The target is a DUF5615 domain-containing protein from Methylomirabilis.

Target sequence: MRPSTLRFLTDENVSPRLVAFLRGQGHDVQDVKEEGWHGKDDTFLLRRAWATRRVVISHDRDFGKLAIVKQEPCHGVMYLRLRDQRAANAIAVMRQFLKRRIATQPGSLVVIQESRARIRPVPHGGVK

Starting binder, the initial working design: QGFFALKKYYPNWSLEDLKIFMRYLKEGLSEEEYKEFLKNEKKMTKEEVKYYFEKAINYFLDQ

Modelled complex:
Amino acid sequence: MRPSTLRFLTDENVSPRLVAFLRGQGHDVQDVKEEGWHGKDDTFLLRRAWATRRVVISHDRDFGKLAIVKQEPCHGVMYLRLRDQRAANAIAVMRQFLKRRIATQPGSLVVIQESRARIRPVPHGGVK
Amino acid sequence: QGFFALKKYYPNWSLEDLKIFMRYLKEGLSEEEYKEFLKNEKKMTKEEVKYYFEKAINYFLDQ
């Protein structure tokens, strides 16, 4: 049985340690910092994630609003709303979330906190 | 009656998209705000609809 491989775009505020963790789990990660995309706005990043079939991971709540209010197409957004900003905490929380089957639900806004994850689909305006 | 203005402003939304939108509103607005939205939706400008939706999304993101 092949493990599920997810595709991510990690925003500038996502720790390099979390990026390394995700890659160590077998996931395909494009990192804003590694691409030299510092200073690109969130709309650019969301559109790049869409073009490359990636879910955005960020500590910034604004990606969810772009996807939902502004109708930018997306394959999903994971908003890391953590009280403890240390990379070790983000890694531990993400490890637990990714064990869940729901973690692979396409086209969703996920709010990830230390004790829970909340998930809602995003309207797509006819785009899958 | 039943989402006339919403279909005008979001003509590419499926019924599923409308249900998703309404779920965000119902969850994120007070009962009074939600009833007010339903009562006045037909007459709302696009900016008014976006105001309510942004309010509801902020609730979801912050809960």

The structures and binding effects described here may be plausible, but all are computed and none is measured.

What happens if the binder's arginine 23 changes to isoleucine, and phenylalanines 53 and 60 both to methionine? The modelled interaction gets much weaker. Phe60 lies against the target's Leu109, Val111, Arg118 and Arg120 and hydrogen-bonds to Arg118 through its backbone, whereas Met60 keeps only the Arg120 contact. Met53 merely grazes target Ile68, where Phe53 rests, and Ile23 loses a marginal touch on Arg120. Losing the broad ring at 60 is a likely cause.

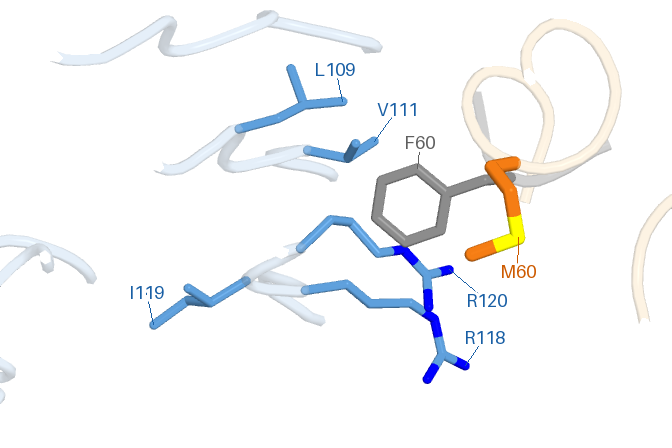
Phenylalanine 60 to methionine near target Leu109, Val111 and Arg118 to Arg120, with the old side chain gray, the new one orange and target residues blue. Here and below, any dashes link polar atoms that lie close in one sampled model; the text goes by what most predictions agree on, which may be fewer bonds.

How does the binder fare with glutamate 27 to aspartate and phenylalanine 37 to tyrosine? This mutant is predicted to destabilize the complex greatly, and it cannot be placed reliably on the target. Glu27 forms a salt bridge with target Arg120, but aspartate keeps that charge, and Phe37 has no lasting target contact. The contacts leave the result unexplained.

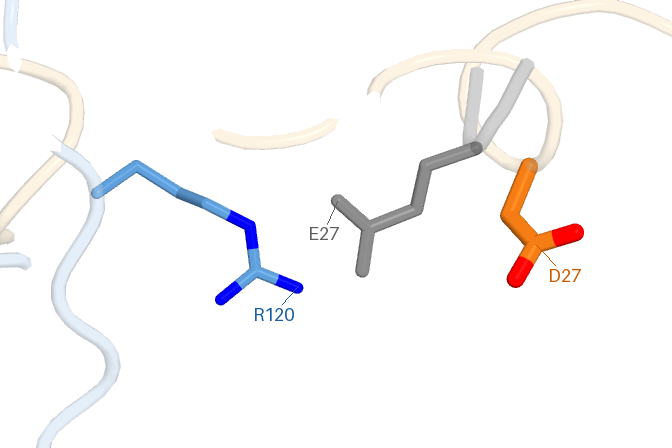
Glutamate 27 to aspartate beside target Arg120, with the mutant laid onto the earlier pose.

What about isoleucine 20 to leucine with phenylalanine 60 to lysine? The modelled interaction is far weaker, with no dependable pose. Ile20 normally rests on target Pro121 and Pro123. Lysine at 60 would bring a positive charge to a greasy patch flanked by the target's Arg118 and Arg120, probably a poor match.

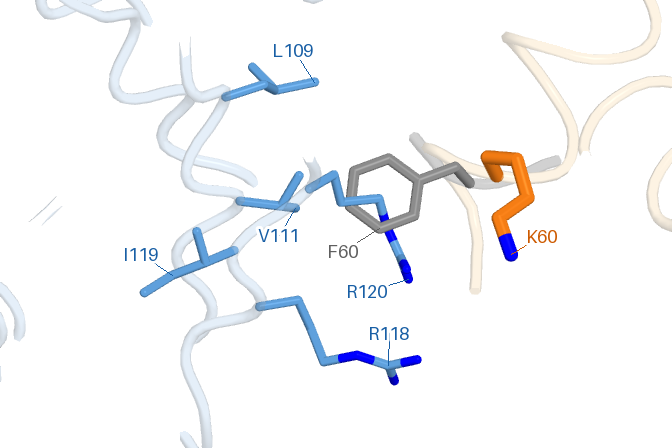
Phenylalanine 60 to lysine near target Leu109, Val111, Arg118 and Arg120.

What follows from isoleucine 20 to alanine, arginine 23 to glutamate and aspartate 62 to glutamate? Predicted stability is about the same, and the working design stays. The small Ala20 keeps target Pro121 but loses Pro123, while Glu23, like the arginine, only brushes Arg120. The longer Glu62 retains the salt bridge to target Arg61 and adds one to Arg81, so a gain may offset a loss.

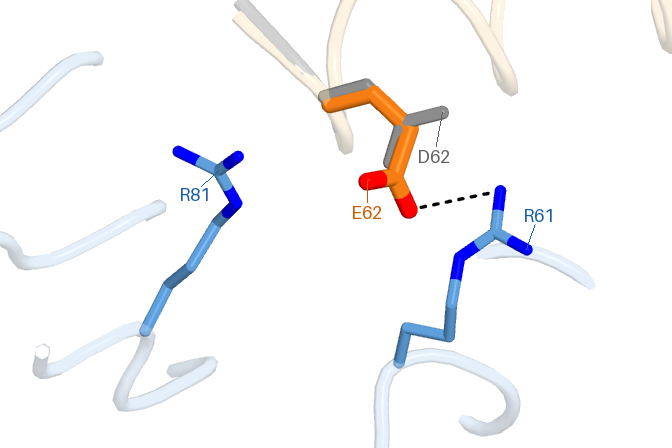
Aspartate 62 to glutamate beside target Arg61 and Arg81.

What do phenylalanine 53 to leucine and leucine 61 to lysine do together? They are predicted to destabilize the complex severely, leaving its arrangement uncertain. The binder's Phe53 touches target Ile68, and its Leu61 nestles among target Arg61, Lys65, Tyr79 and Leu109. A lysine there may be repelled by the positive neighbours.

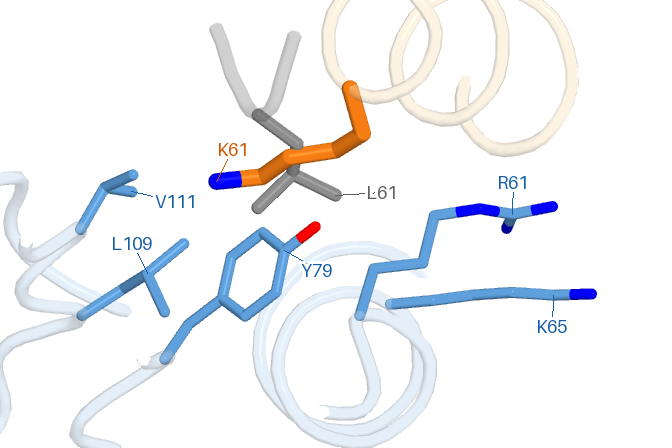
Leucine 61 to lysine among target Arg61, Lys65, Tyr79, Leu109 and Val111.

Suppose isoleucine 20 goes to glutamate, glutamate 54 to isoleucine and aspartate 62 to serine? The modelled interaction gets much weaker, and no convincing pose emerges. The mutations remove the acids that pair with target Lys65 and Arg61, and put a charge where Ile20 meets nonpolar prolines. Any of these could contribute.

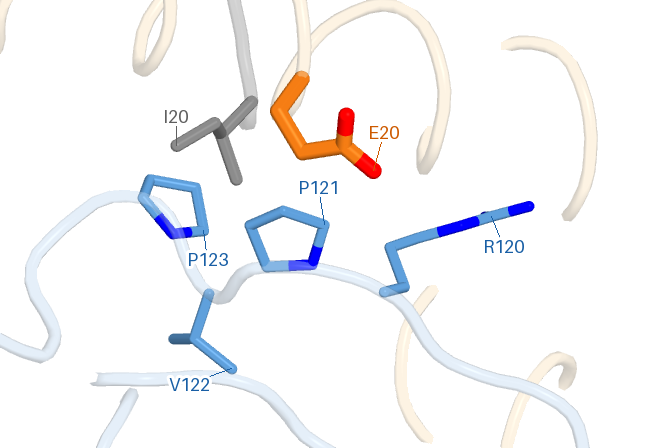
Isoleucine 20 to glutamate beside target Arg120, Pro121, Val122 and Pro123.

How does isoleucine 20 to leucine work alongside leucine 61 to phenylalanine? The prediction is a large destabilization, without a trustworthy pose. Both positions stay hydrophobic, so shape may matter, either against the target's prolines or in the hollow by its Tyr79.

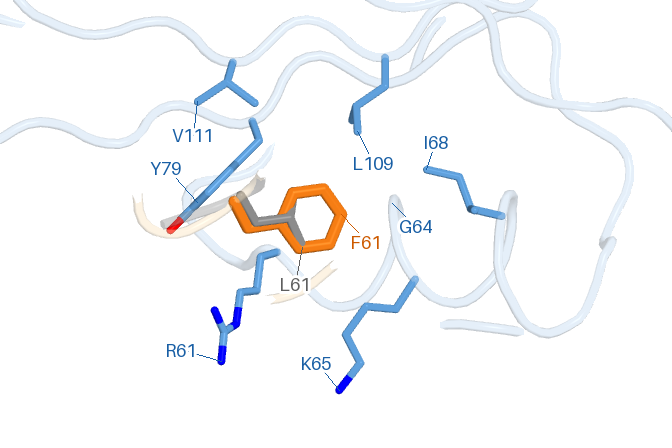
Leucine 61 to phenylalanine near target Arg61, Lys65, Ile68, Tyr79 and Leu109.

What comes of glutamate 27 to aspartate, phenylalanine 53 to leucine and leucine 61 to tyrosine? The modelled interaction gets weaker. Tyr61 keeps the leucine's partners, adds target Val111 and hydrogen-bonds to the backbone of target Arg61 and Gly64. However, Asp27 loses the Arg120 salt bridge in this mutant, and Leu53 shifts from target Ile68 to Val69. Extra contacts at one position do not guarantee a better design.

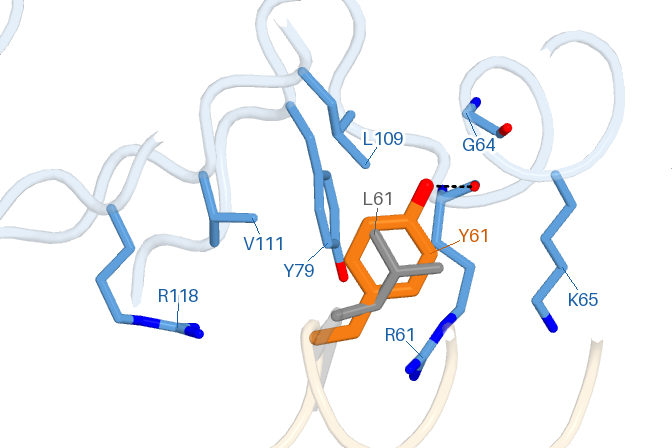
Leucine 61 to tyrosine near target Arg61, Gly64, Lys65, Tyr79, Leu109 and Val111.

What if aspartate 17 changes to alanine, glutamate 27 to aspartate and aspartate 62 to glutamate? The complex is predicted to be far less stable, and its pose is unresolved. Asp17 hydrogen-bonds to the backbone of target His124 and Gly125, which alanine's side chain cannot do. Since Glu62 was tolerated earlier, that loss is a reasonable suspect, though it is not tested alone.

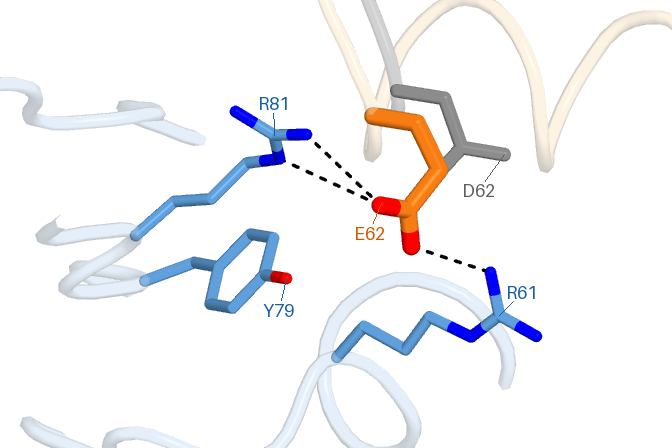
Aspartate 62 to glutamate near target Arg61, Tyr79 and Arg81.

Where do phenylalanine 21 to tryptophan, glutamate 27 to aspartate and glutamine 63 to arginine lead? They are predicted to destabilize the complex. Trp21 gains contact with target Ile68 and Pro123, though binder Phe53 loses Ile68, and Asp27 holds the Arg120 salt bridge. Arg63 keeps its backbone hydrogen bond but sits close to target Arg116, Arg118 and Arg120, where repulsion may outweigh the new packing.

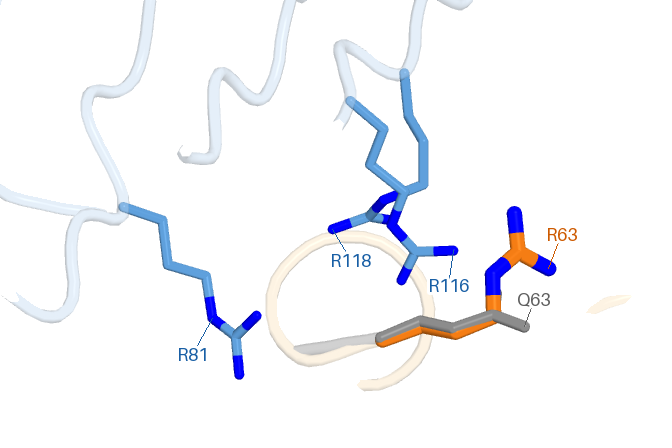
Glutamine 63 to arginine near target Arg81, Arg116 and Arg118.

What is the effect of isoleucine 57 to leucine with leucine 61 to tryptophan? The modelled interaction weakens sharply, and the binder has no reliable placement. Ile57 leans on target Ile68, one helical turn from the binder's Leu61. Tryptophan may be too bulky for the space that Leu61 occupies.

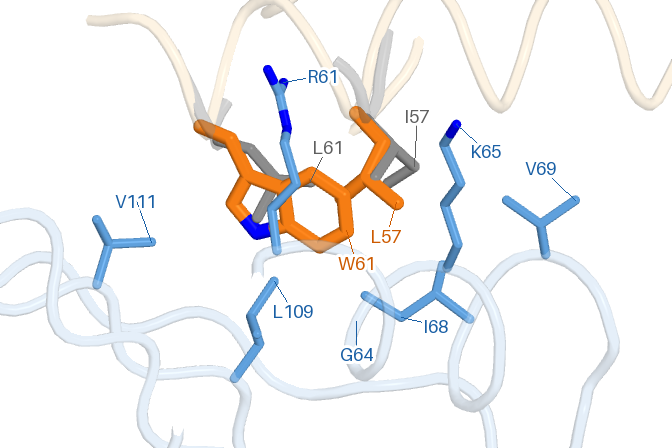
Leucine 61 to tryptophan and isoleucine 57 to leucine near target Arg61, Lys65, Ile68 and Leu109.

How about tryptophan 13 to tyrosine, with phenylalanines 21 and 53 both to leucine? The modelled interaction gets stronger, and this mutant becomes the working design. Tyr13 still lies against target Gln71, Pro123 and Gly125, though without tryptophan's hydrogen bond to Gln71. Leu21 meets target Ile68 and Pro123, where Phe21 made no steady contact, while Leu53 touches the target only lightly. The binder's Ile57 gains target Lys65, and its Phe60 gains Ile119. Smaller side chains may let the helices settle better, but no single mutation can be credited.

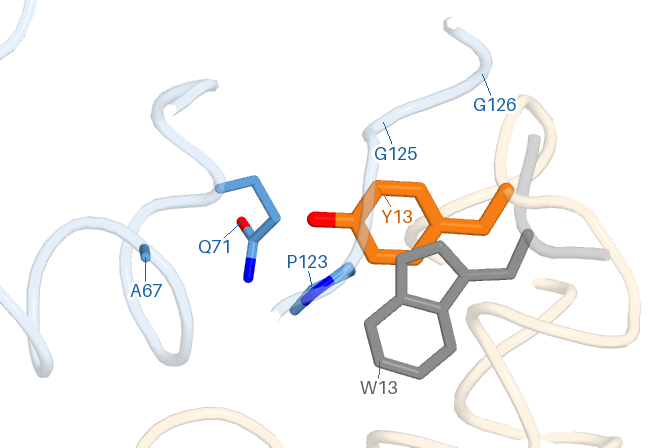
Tryptophan 13 to tyrosine near target Ala67, Gln71, Pro123, Gly125 and Gly126.

How does this design respond to asparagine 12 to arginine, phenylalanine 60 to histidine and leucine 61 to lysine? The mutations are predicted to destabilize the complex heavily, and no clear pose is found. Asn12 hardly reaches the target, so the likelier causes are a smaller, more polar ring on the patch around target Leu109 and a positive charge near target Arg61 and Lys65.

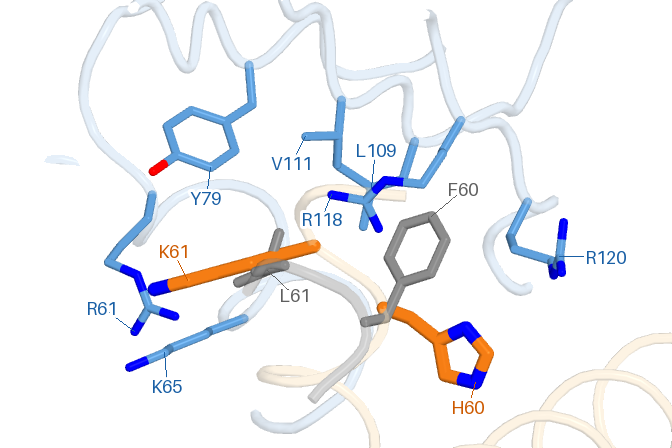
Leucine 61 to lysine and phenylalanine 60 to histidine, laid onto the earlier pose near target Arg61, Lys65, Leu109 and Arg118.

What results from tyrosine 24 to histidine, aspartate 62 to asparagine and glutamine 63 to glutamate? The modelled interaction is weaker. His24 preserves tyrosine's contacts with target Ile68, Arg120 and the Pro121 backbone, and Glu63 gains a salt bridge to Arg118. But neutral Asn62 trades the salt bridge with target Arg61 for a hydrogen bond, and binder Glu54 loses its bridge to Lys65. Those lost charge pairs may dominate.

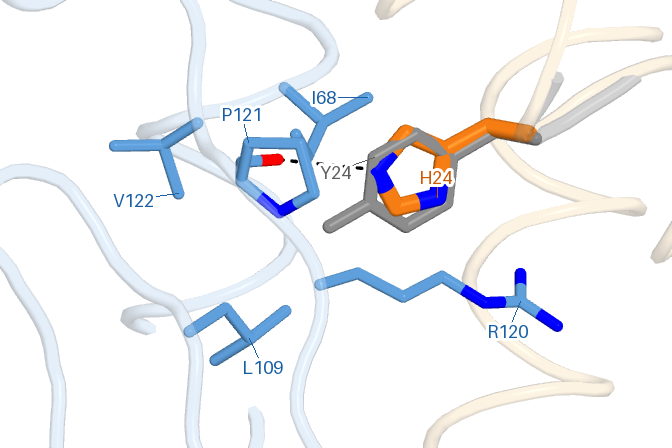
Tyrosine 24 to histidine near target Ile68, Leu109, Arg120 and Pro121.

What if tyrosine 13 goes back to tryptophan, with glutamate 27 to glutamine and glutamine 63 to lysine? This combination is predicted to destabilize the complex. Trp13 touches the same target residues as the tyrosine. Gln27 reduces the Arg120 salt bridge to a hydrogen bond, and Lys63 no longer rests on target Arg118. Adding net positive charge probably suits this arginine-rich surface poorly.

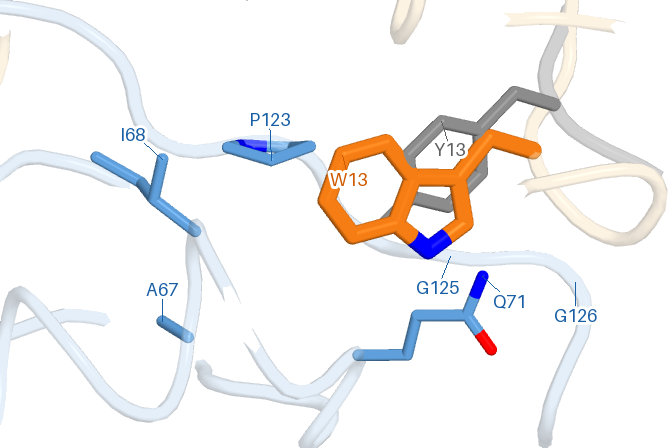
Tyrosine 13 to tryptophan near target Ile68, Gln71, Pro123 and Gly125.

What do tyrosine 10 to glutamine and tyrosine 13 to threonine bring? The modelled interaction gets far weaker, and the pose becomes doubtful. Both tyrosines lie against target Gln71, with Tyr10 hydrogen-bonding to it and Tyr13 also covering Pro123 and Gly125. The smaller polar replacements probably cannot supply that flat packing surface.

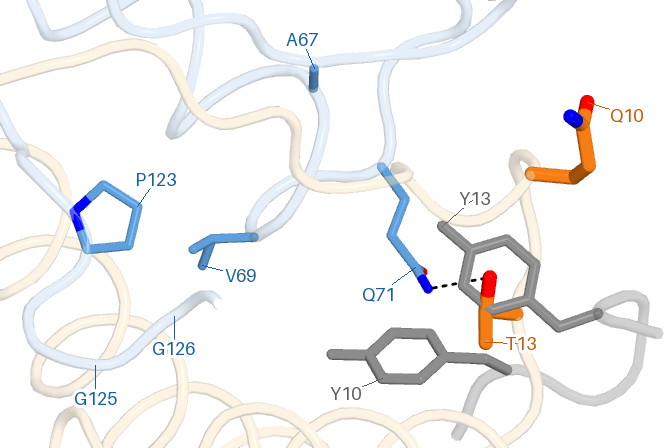
Tyrosine 13 to threonine and tyrosine 10 to glutamine near target Val69, Gln71, Pro123 and Gly125.

How does glutamate 27 to aspartate fare with lysine 50 to glutamate? The pair is predicted to stabilize the complex, and both mutations enter the working design. Lys50 only rests on target Val69, whereas Glu50 also reaches Lys70 and forms a salt bridge with it. Asp27 keeps its bridge to target Arg120 and lies against it, while the binder's Arg23 no longer crowds that like charge. The charge reversal at 50 is an appealing explanation, though it is not isolated.

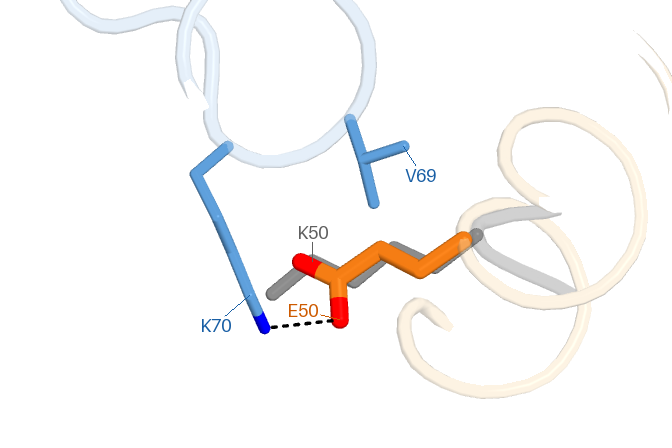
Lysine 50 to glutamate beside target Val69 and Lys70.

What happens with lysine 7 to serine, isoleucine 57 to leucine and leucine 61 to glutamate? The modelled interaction barely changes, so the working design is kept. Neither residue at 7 engages the target, and Leu57 adds target Gly64 to its contacts. Glu61 forms a salt bridge with target Arg61 but gives up packing on Lys65, and binder Asn58 loses its hydrogen bond to that lysine. These changes may cancel.

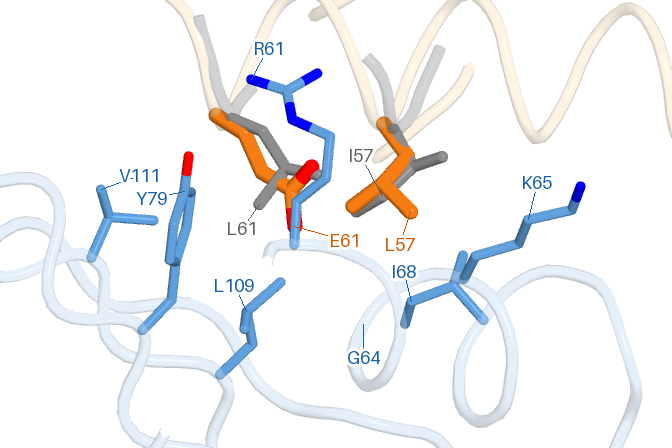
Leucine 61 to glutamate and isoleucine 57 to leucine near target Arg61, Gly64, Lys65 and Tyr79.

And isoleucine 57 to leucine with leucine 61 to glutamate, leaving Lys7 in place? Predicted stability is again about level with the working design, and neither mutation is adopted. Much the same exchange of contacts appears at target Arg61, Gly64 and Lys65, suggesting that Ser7 mattered little and that position 61 can accept an acid.

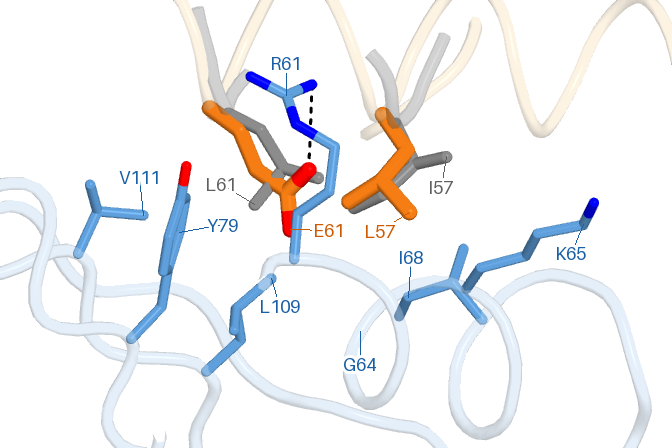
Leucine 61 to glutamate and isoleucine 57 to leucine near target Arg61, Lys65, Ile68 and Leu109.

The best design overall carries tryptophan 13 to tyrosine, phenylalanines 21 and 53 to leucine, glutamate 27 to aspartate and lysine 50 to glutamate. Its modelled interaction is much stronger than the starting binder's, and its interface is predicted with confidence.

Final sequence: QGFFALKKYYPNYSLEDLKILMRYLKDGLSEEEYKEFLKNEKKMTKEEVEYYLEKAINYFLDQ

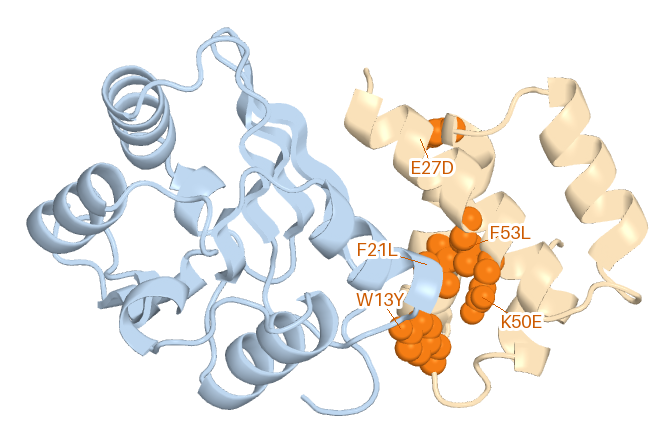
The whole final complex, with the target pale blue, the binder pale orange and side chains that differ from the start as orange spheres.

For this target, the predictions favor hydrophobic packing bordered by acids. The binder's Phe60 covers target Leu109 and Val111, with Leu61 beside it on target Tyr79. Binder Leu21, Tyr24, Leu53 and Ile57 gather around target Ile68, Ile20 meets the prolines, and the aromatic rings at 10 and 13 lie against target Gln71. Acids at binder positions 27, 50, 54 and 62 pair with target Arg120, Lys70, Lys65 and Arg61 respectively, while Asp17 holds the backbone of target His124 and Gly125.

Because the mutations came in groups, the cautions are inferences. The predictions argue against replacing Phe60, stripping the rings from 10 and 13, or neutralizing the interface acids. They also disfavor positive side chains at binder positions 60, 61 and 63, and aromatic ones at 61, where leucine or glutamate appears to fit better.